The target is a putative thioesterase domain-containing protein from Chitinimonas, possibly a single domain of it.

Target sequence: MQKDWQTLLHASIPLAQAMQVRVQAQPDGRLALTVPLAPNRNDKGTGFGGSLATLATLAGWVETQRQLDQAGLGEGVEIVIQRGETEYLLPAEADFCACVLPLTAEDSERFCRLFARRGLARLTLQVALYCGELLVARFRGDYVAKRADGT

Starting minibinder: MLSKEEKKLMKKILKKLAEIIVKKYFPLGIFALVDAADAVIDFLDDEEEEEFHKQFRKQWKKAEKEAKKQ

Computed backbone of the complex, before any changes:
């Protein structure tokens, strides 16, 4: 059974509901997060910069959990963003999406190994924001995963 | 290649380093703790890093238990 990322996001992060985030699987198994323009518009009728940054932040958050899930390490994990940087390139004039750029196998393996051994690891992700095929923003996020250990 | 005695000393040193890092940075928050841990491993070879992670996780679990008693 494929994990229902959209339901998880909406239950875990109420702002994702307000933004009307949808999660779509890509052919390569990676996820795209999309939003309609209307609830995410600024006063000029284009994409609000805060929504663009938030959507990218959510995409990185989902990808970090997905990396751990695929490694069998995804139970009892807490993920928080440490740093986020957004570069705005063009106005988003329609619905827009956030796509996490692929990790190298080396970076993915290192992150999962550190987390498995130490219970604490940082993953840096790059996210591209598109309006159709148009690149409208770039995002870089540093995410910290920690094991939520019980006694 | 390290001798048996040199490996024993190495493990003792890495245990102490992990204790110091956790003691100093755990109270400052998770971001400070991860920054400090990552800075240390840049200077370790694979065997040293493996031992450091083991000791770090032990010390971190101890620190979390102590914090819950408060």
């Amino acid at each position: 059974m494929q994990k229902d990322w959209q339901t998880l996001l909406h239950a875990s992060i109420p702002l994702a509901q307000a933004m009307q985030v949808r999660v779509q699987a890509q052919p390569d198994g990676r996820l795209a997060l999309t939003v309609p323009l209307a609830p995410n518009r600024n006063d000029k009728g284009t994409g609000f910069g805060g929504s663009l940054a938030t959507l990218a932040t959510l995409a990185g958050w989902v990808e970090t959990q997905r990396q751990l899930d695929q490694a069998g390490l995804g139970e009892g994990v807490e993920i928080v963003i440490q740093r986020g940087e957004t570069e705005y390139l063009l106005p988003a004039e329609a619905d827009f999406c956030a796509c996490v750029l692929p990790l190298t196998a080396e970076d993915s393996e290192r992150f999962c190994r550190l987390f498995a051994r130490r219970g604490l690891a940082r993953l840096t992700l790059q996210v591209a924001l598109y309006c159709g095929e148009l690149l409208v923003a770039r995002f870089r996020g540093d995410y910290v995963a920690k094991r939520a250990d019980g006694t | 290649m390290l001798s048996k005695e040199e490996k024993k000393l190495m493990k003792k040193i890495l245990k102490k380093l992990a204790e110091i890092i956790v003691k100093k940075y755990f109270p400052l928050g998770i971001f400070a703790l991860v920054d400090a841990a990552d800075a240390v491993i840049d200077f370790l070879d694979d065997e040293e890093e493996e031992e450091f992670h083991k000791q770090f996780r032990k010390q971190w679990k101890k620190a979390e238990k102590e914090a819950k008693k408060q």

All structures and mutation effects here come from computational prediction, and none has been measured.

When V34→T is applied, binding to the target is predicted to weaken relative to the reference, the best design so far. V34, in the binder's second helix, packs against target L120. Threonine keeps that contact and also reaches target V144, but it replaces a methyl group with a hydroxyl, which is probably costly between two hydrophobic side chains. The starting design remains the reference.

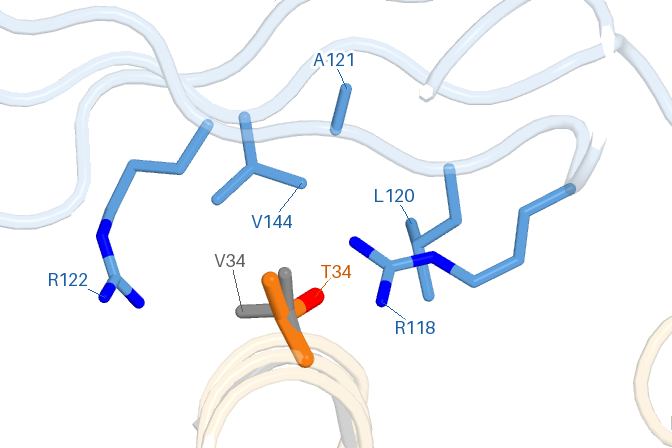
V34→T beside target R118, L120, A121, R122 and V144, with the old side chain in gray, the new one in orange and target residues in blue. In every panel, a dashed line is a polar contact in that particular model; the text counts only contacts that most of the models share.

Relative to the reference, I41→F + K61→Y + K68→Y makes the predicted interaction weaker. F41 rests on target L114, as isoleucine does. In the third helix, Y61 finds target D149 and G150, while Y68 gives up the lysine's faint contact with them. Binder E49 gains a salt bridge to target R117, but binder D35 loses its hydrogen bond to target Q82. That loss may matter, though no single mutation can be blamed. The mutant is dropped.

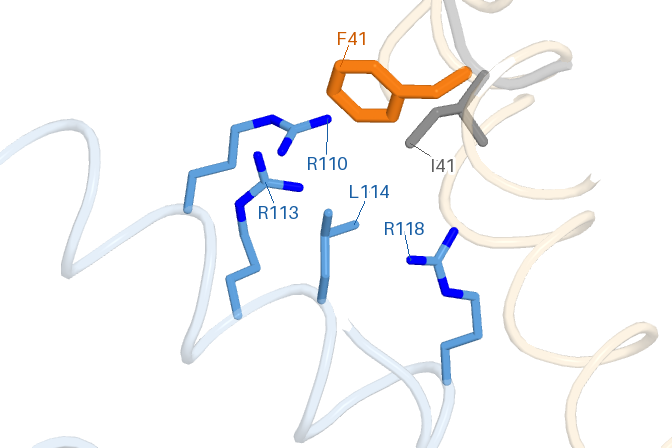
I41→F near target R110, R113, L114 and R118.

As a result of M1→G + W60→M, affinity is predicted to rise. Position 1 has no lasting target contact with either residue. W60, in the third helix, lies across target G119, L120 and K146, whereas methionine only grazes K146. Binder E64 now packs against target D149, and binder R57 leaves target R118. Shedding the bulky ring may let the helix settle differently, but the contacts do not clearly explain the gain, and neither mutation is tested alone. This mutant becomes the reference.

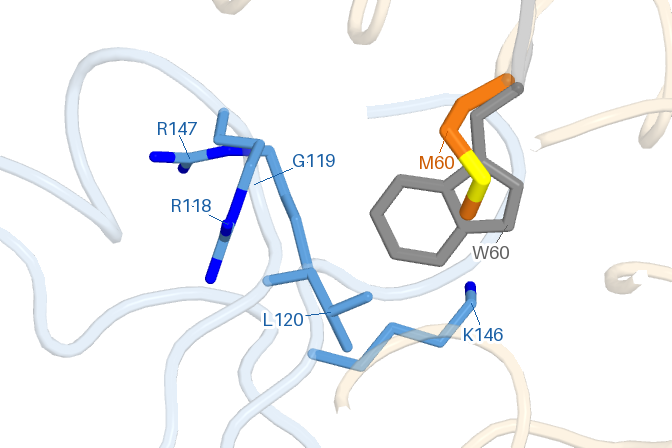
W60→M near target R118, G119, L120, K146 and R147.

Due to R57→H, the modelled interaction is undermined. R57, in the third helix, packs against target R147 despite their like charges and hydrogen-bonds to the backbone of target T151. Histidine instead lies against target R118, and the packing between binder E64 and target D149 disappears. Arginine's reach and hydrogen bonding seem to outweigh the repulsion, and R57 stays.

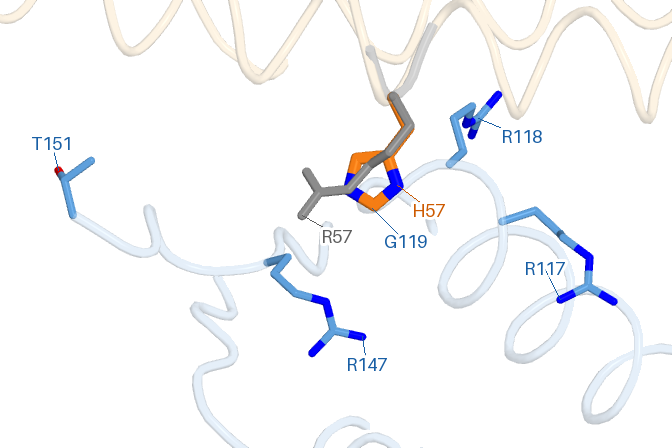
R57→H near target R117, R118, G119, R147 and T151.

With E50→Q applied, predicted binding is roughly maintained. E50, in the third helix, forms a salt bridge with target R117, which the neutral glutamine only brushes. The bridge apparently contributes little, as is common for ion pairs exposed to water. The reference is unchanged.

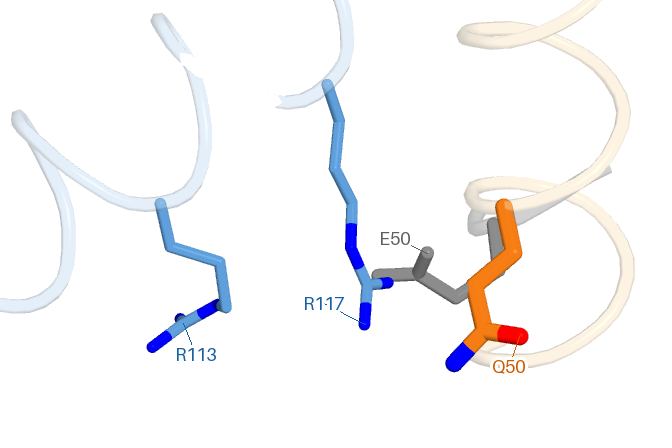
E50→Q near target R113 and R117.

The next mutant is F31→I + D35→E + F56→W. Predicted outcome: a large loss of affinity. In the reference, F31 covers target strand residues V80, I81, Q82 and V144. D35 hydrogen-bonds to target Q82 and pairs with target R122, and F56 rests on target R118 and L120. The mutant cannot be placed reliably on the target, so its contacts are unknown. A lost ring, a longer acid or a larger ring could each spoil the fit. None is kept.

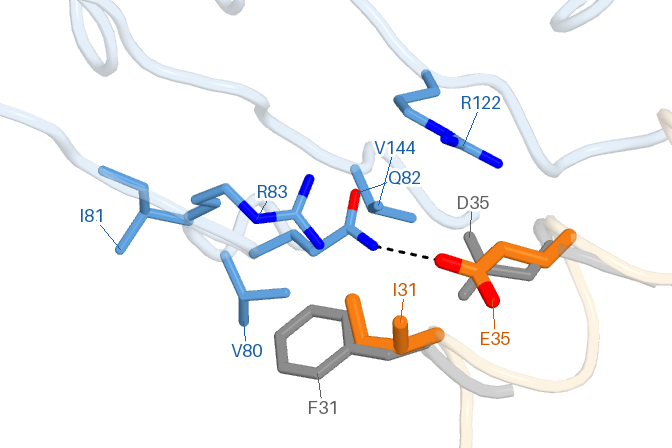
F31→I + D35→E near target V80, I81, Q82, R83, R122 and V144.

When I41→F + H53→Q + M60→W is applied, the computed interaction weakens. F41 stays on target L114. H53, in the third helix, touches target L114, R117 and R118, and glutamine retains only L114. W60 recovers its contacts with target G119, L120 and K146. Elsewhere, binder R57 shifts from target R147 to R118, binder K68 replaces E64 against target D149, and binder V34 loses target V144. The result fits a preference for methionine at 60 without isolating it, and the reference stands.

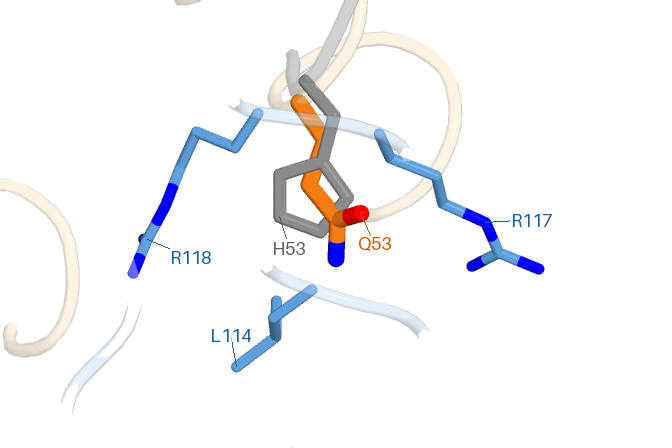
H53→Q near target L114, R117 and R118.

Relative to the reference, F31→H + E50→I + H53→Q makes the predicted interaction much weaker. No dependable binding arrangement emerges. The mutations put a polar ring where F31 meets the largely hydrophobic target strands, remove the acid facing target R117 and replace the histidine against the target helix. F31 is a plausible suspect, since both mutants that replace it lose their placement, but each carries other changes. This one is discarded.

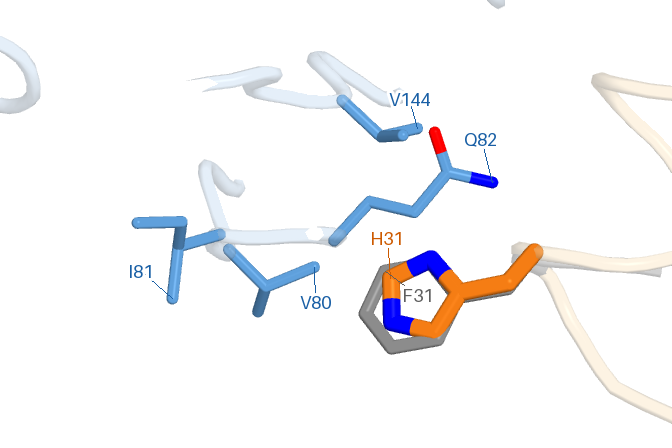
F31→H near target V80, I81, Q82 and V144.

As a result of L33→F, predicted affinity falls. Both side chains pack against target L120 from the second helix, and binder M60 picks up target G119. The contacts show no obvious cause, though the rigid ring may fit less comfortably than leucine. L33 is retained.

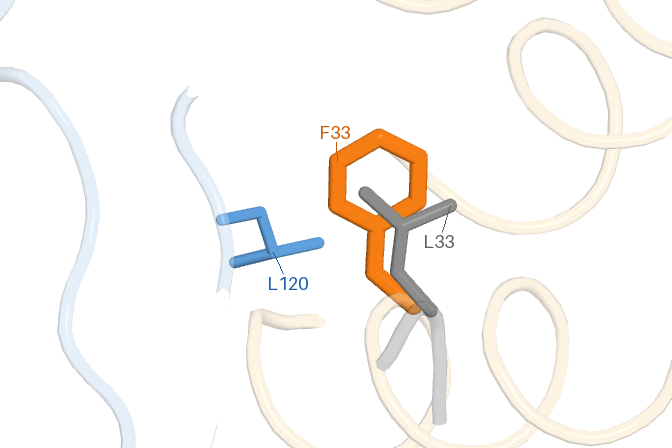
L33→F beside target L120.

Due to K7→R + I41→T + K61→R, the modelled interaction is reinforced. Position 7, in the first helix, stays away from the target, and position 61 only skims target T151 with either residue. The clearest change is at 41, where isoleucine's packing on target L114 gives way to a light touch of threonine on target R118. Binder R57 also regains R118. A small polar residue may suit this arginine-rich helix, although the credit cannot be divided. All three mutations enter the reference.

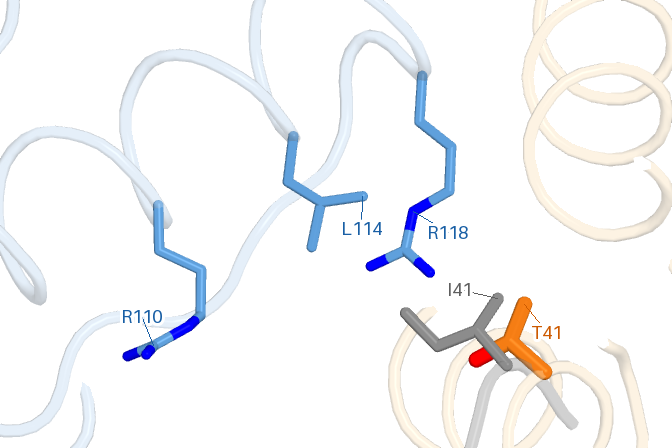
I41→T near target R110, L114 and R118.

With R57→H applied to this new reference, binding is again predicted to be reduced. Arginine here hydrogen-bonds to the backbone of target A116 and T151 and packs against target R118 and R147. Histidine bonds to the backbone of target R117 and lies on R118 and G119, while binder M60 gains target L120. In both backgrounds the shorter side chain gives up R147 and T151, suggesting that this reach matters. R57 stays.

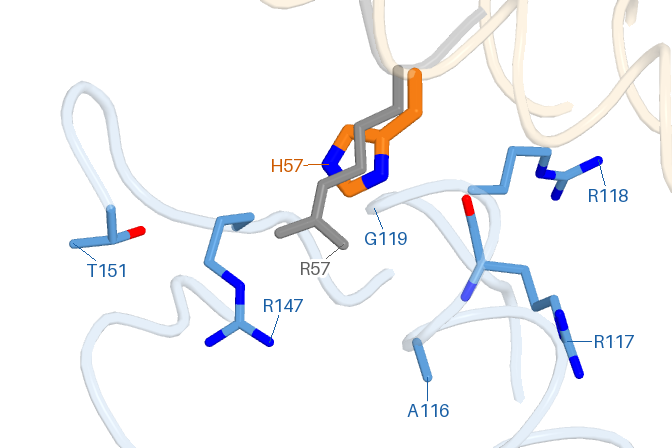
R57→H near target A116, R117, R118, G119, R147 and T151.

E50→Q is also tried on the current reference. Predicted outcome: essentially no change in affinity. Glutamate both packs against target R117 and forms a salt bridge with it, whereas glutamine hardly reaches it. This charge again looks dispensable by itself, and the mutation is not adopted.

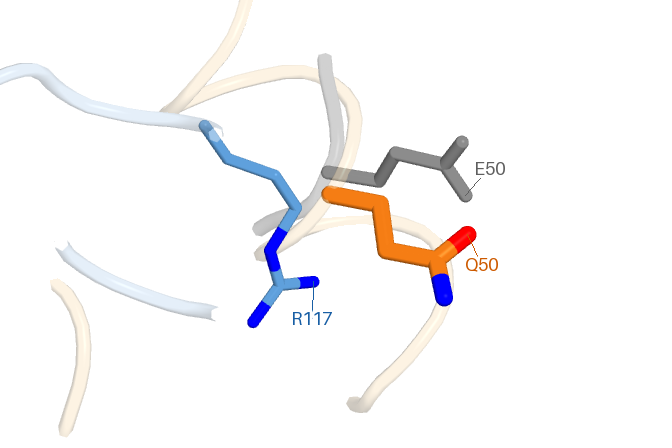
E50→Q beside target R117.

When E64→D is applied, predicted binding holds about steady. Either acid, late in the third helix, pairs with target K146 and packs against target D149. Binder R57, M60 and K68 add contacts with target G119, K146 and D149, respectively, to no evident benefit. The position seems to accept either length, and the reference keeps E64.

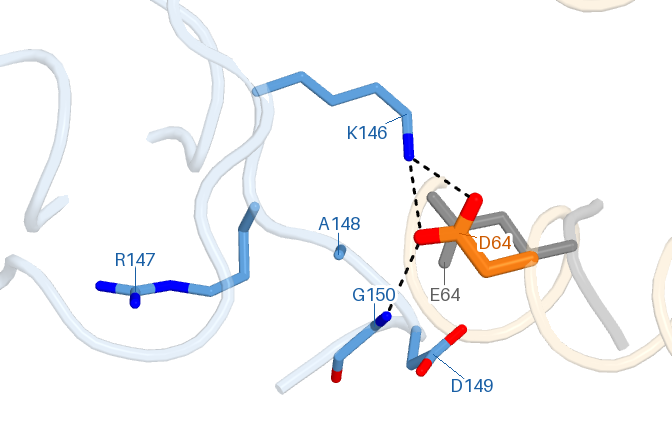
E64→D near target K146, R147, A148, D149 and G150.

Relative to the reference, H53→S makes the predicted interaction stronger. Serine keeps histidine's contacts with target R117 and R118 but releases target L114. Binder E49 now packs against L114 and forms a salt bridge with R117, and binder T41 hydrogen-bonds to R118. The small side chain probably gives its neighbors room to engage the target helix. This single mutation is carried forward.

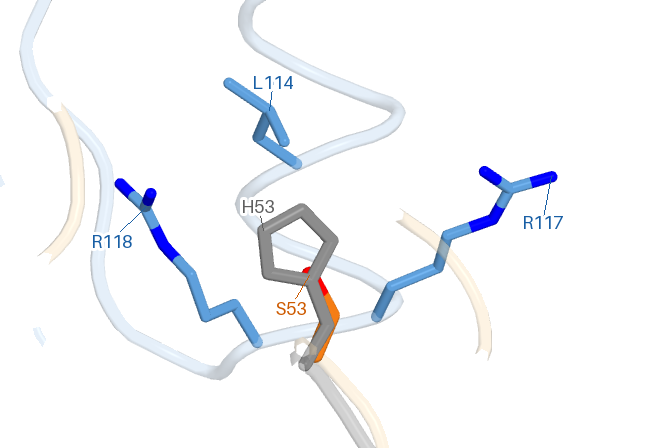
H53→S near target L114, R117 and R118.

As a result of D46→A + E50→L + S53→M, predicted affinity drops sharply. Binder D46 and E50 both form salt bridges with target R117. A46 makes no stable contact, and L50 keeps only the packing. M53 reaches target L114 again, while binder E49 loses both L114 and its own bridge to R117. Stripping this arginine of its acidic partners may cost far more than removing one, and renewed bulk at 53 could add to the damage. The mutant is dropped.

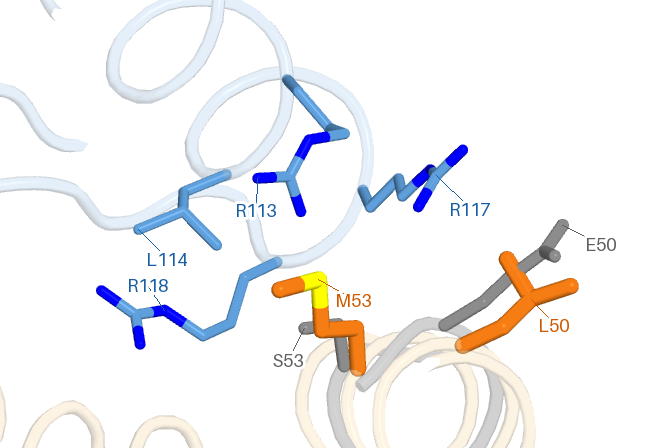
E50→L + S53→M near target R113, L114, R117 and R118.

Due to L28→Q, the modelled interaction is neither clearly reinforced nor undermined. Position 28, in the first helix, has no persistent target contact with either residue. Binder L33 slips off target L120 without an apparent penalty. The reference keeps L28.

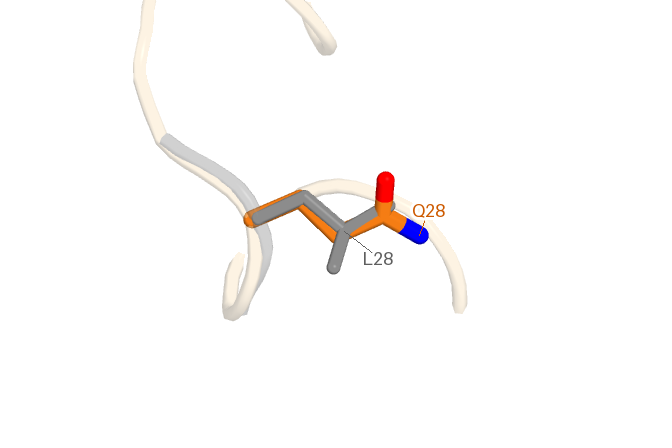
L28→Q, with no target residue near enough to be drawn.

The best design overall carries M1→G + K7→R + I41→T + H53→S + W60→M + K61→R. It is predicted to bind far better than the starting design, with a confidently modelled interface.

Final minibinder: GLSKEERKLMKKILKKLAEIIVKKYFPLGIFALVDAADAVTDFLDDEEEEEFSKQFRKQMRKAEKEAKKQ

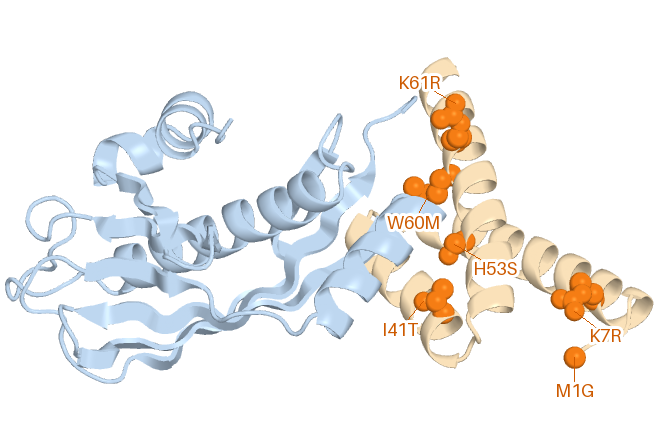
The final complex, with the target in pale blue, the binder in pale orange and side chains that differ from the start as orange spheres.

The predictions favor a binder that covers the target's strands with hydrophobic side chains and meets its arginines with acids. Binder F31 covers target V80, I81, Q82 and V144, binder I30 meets V144 and K146, and binder L33, V34 and F56 gather around target L120. A hydroxyl at 34 and a ring at 33 are each disfavored, and replacing F31 looks risky, though it is only tested in combination.

Around this patch, binder D35 engages target Q82 and R122, D38 pairs with target R118 and R122, and D42 pairs with target R110. Binder D46, E49 and E50 surround target R117. The charge at 50 can be spared alone, but removing several of these acids is best avoided. Either acid at 64 serves target K146, and arginine at 57, which reaches the backbone of target T151, is preferred over histidine.

Added bulk is not rewarded in these models. Serine at 53 is favored on its own, while threonine at 41 and methionine at 60 belong to improved combinations. Small polar side chains against the target helix, leaving room for hydrogen bonds and salt bridges, appear to suit this surface better than large rings.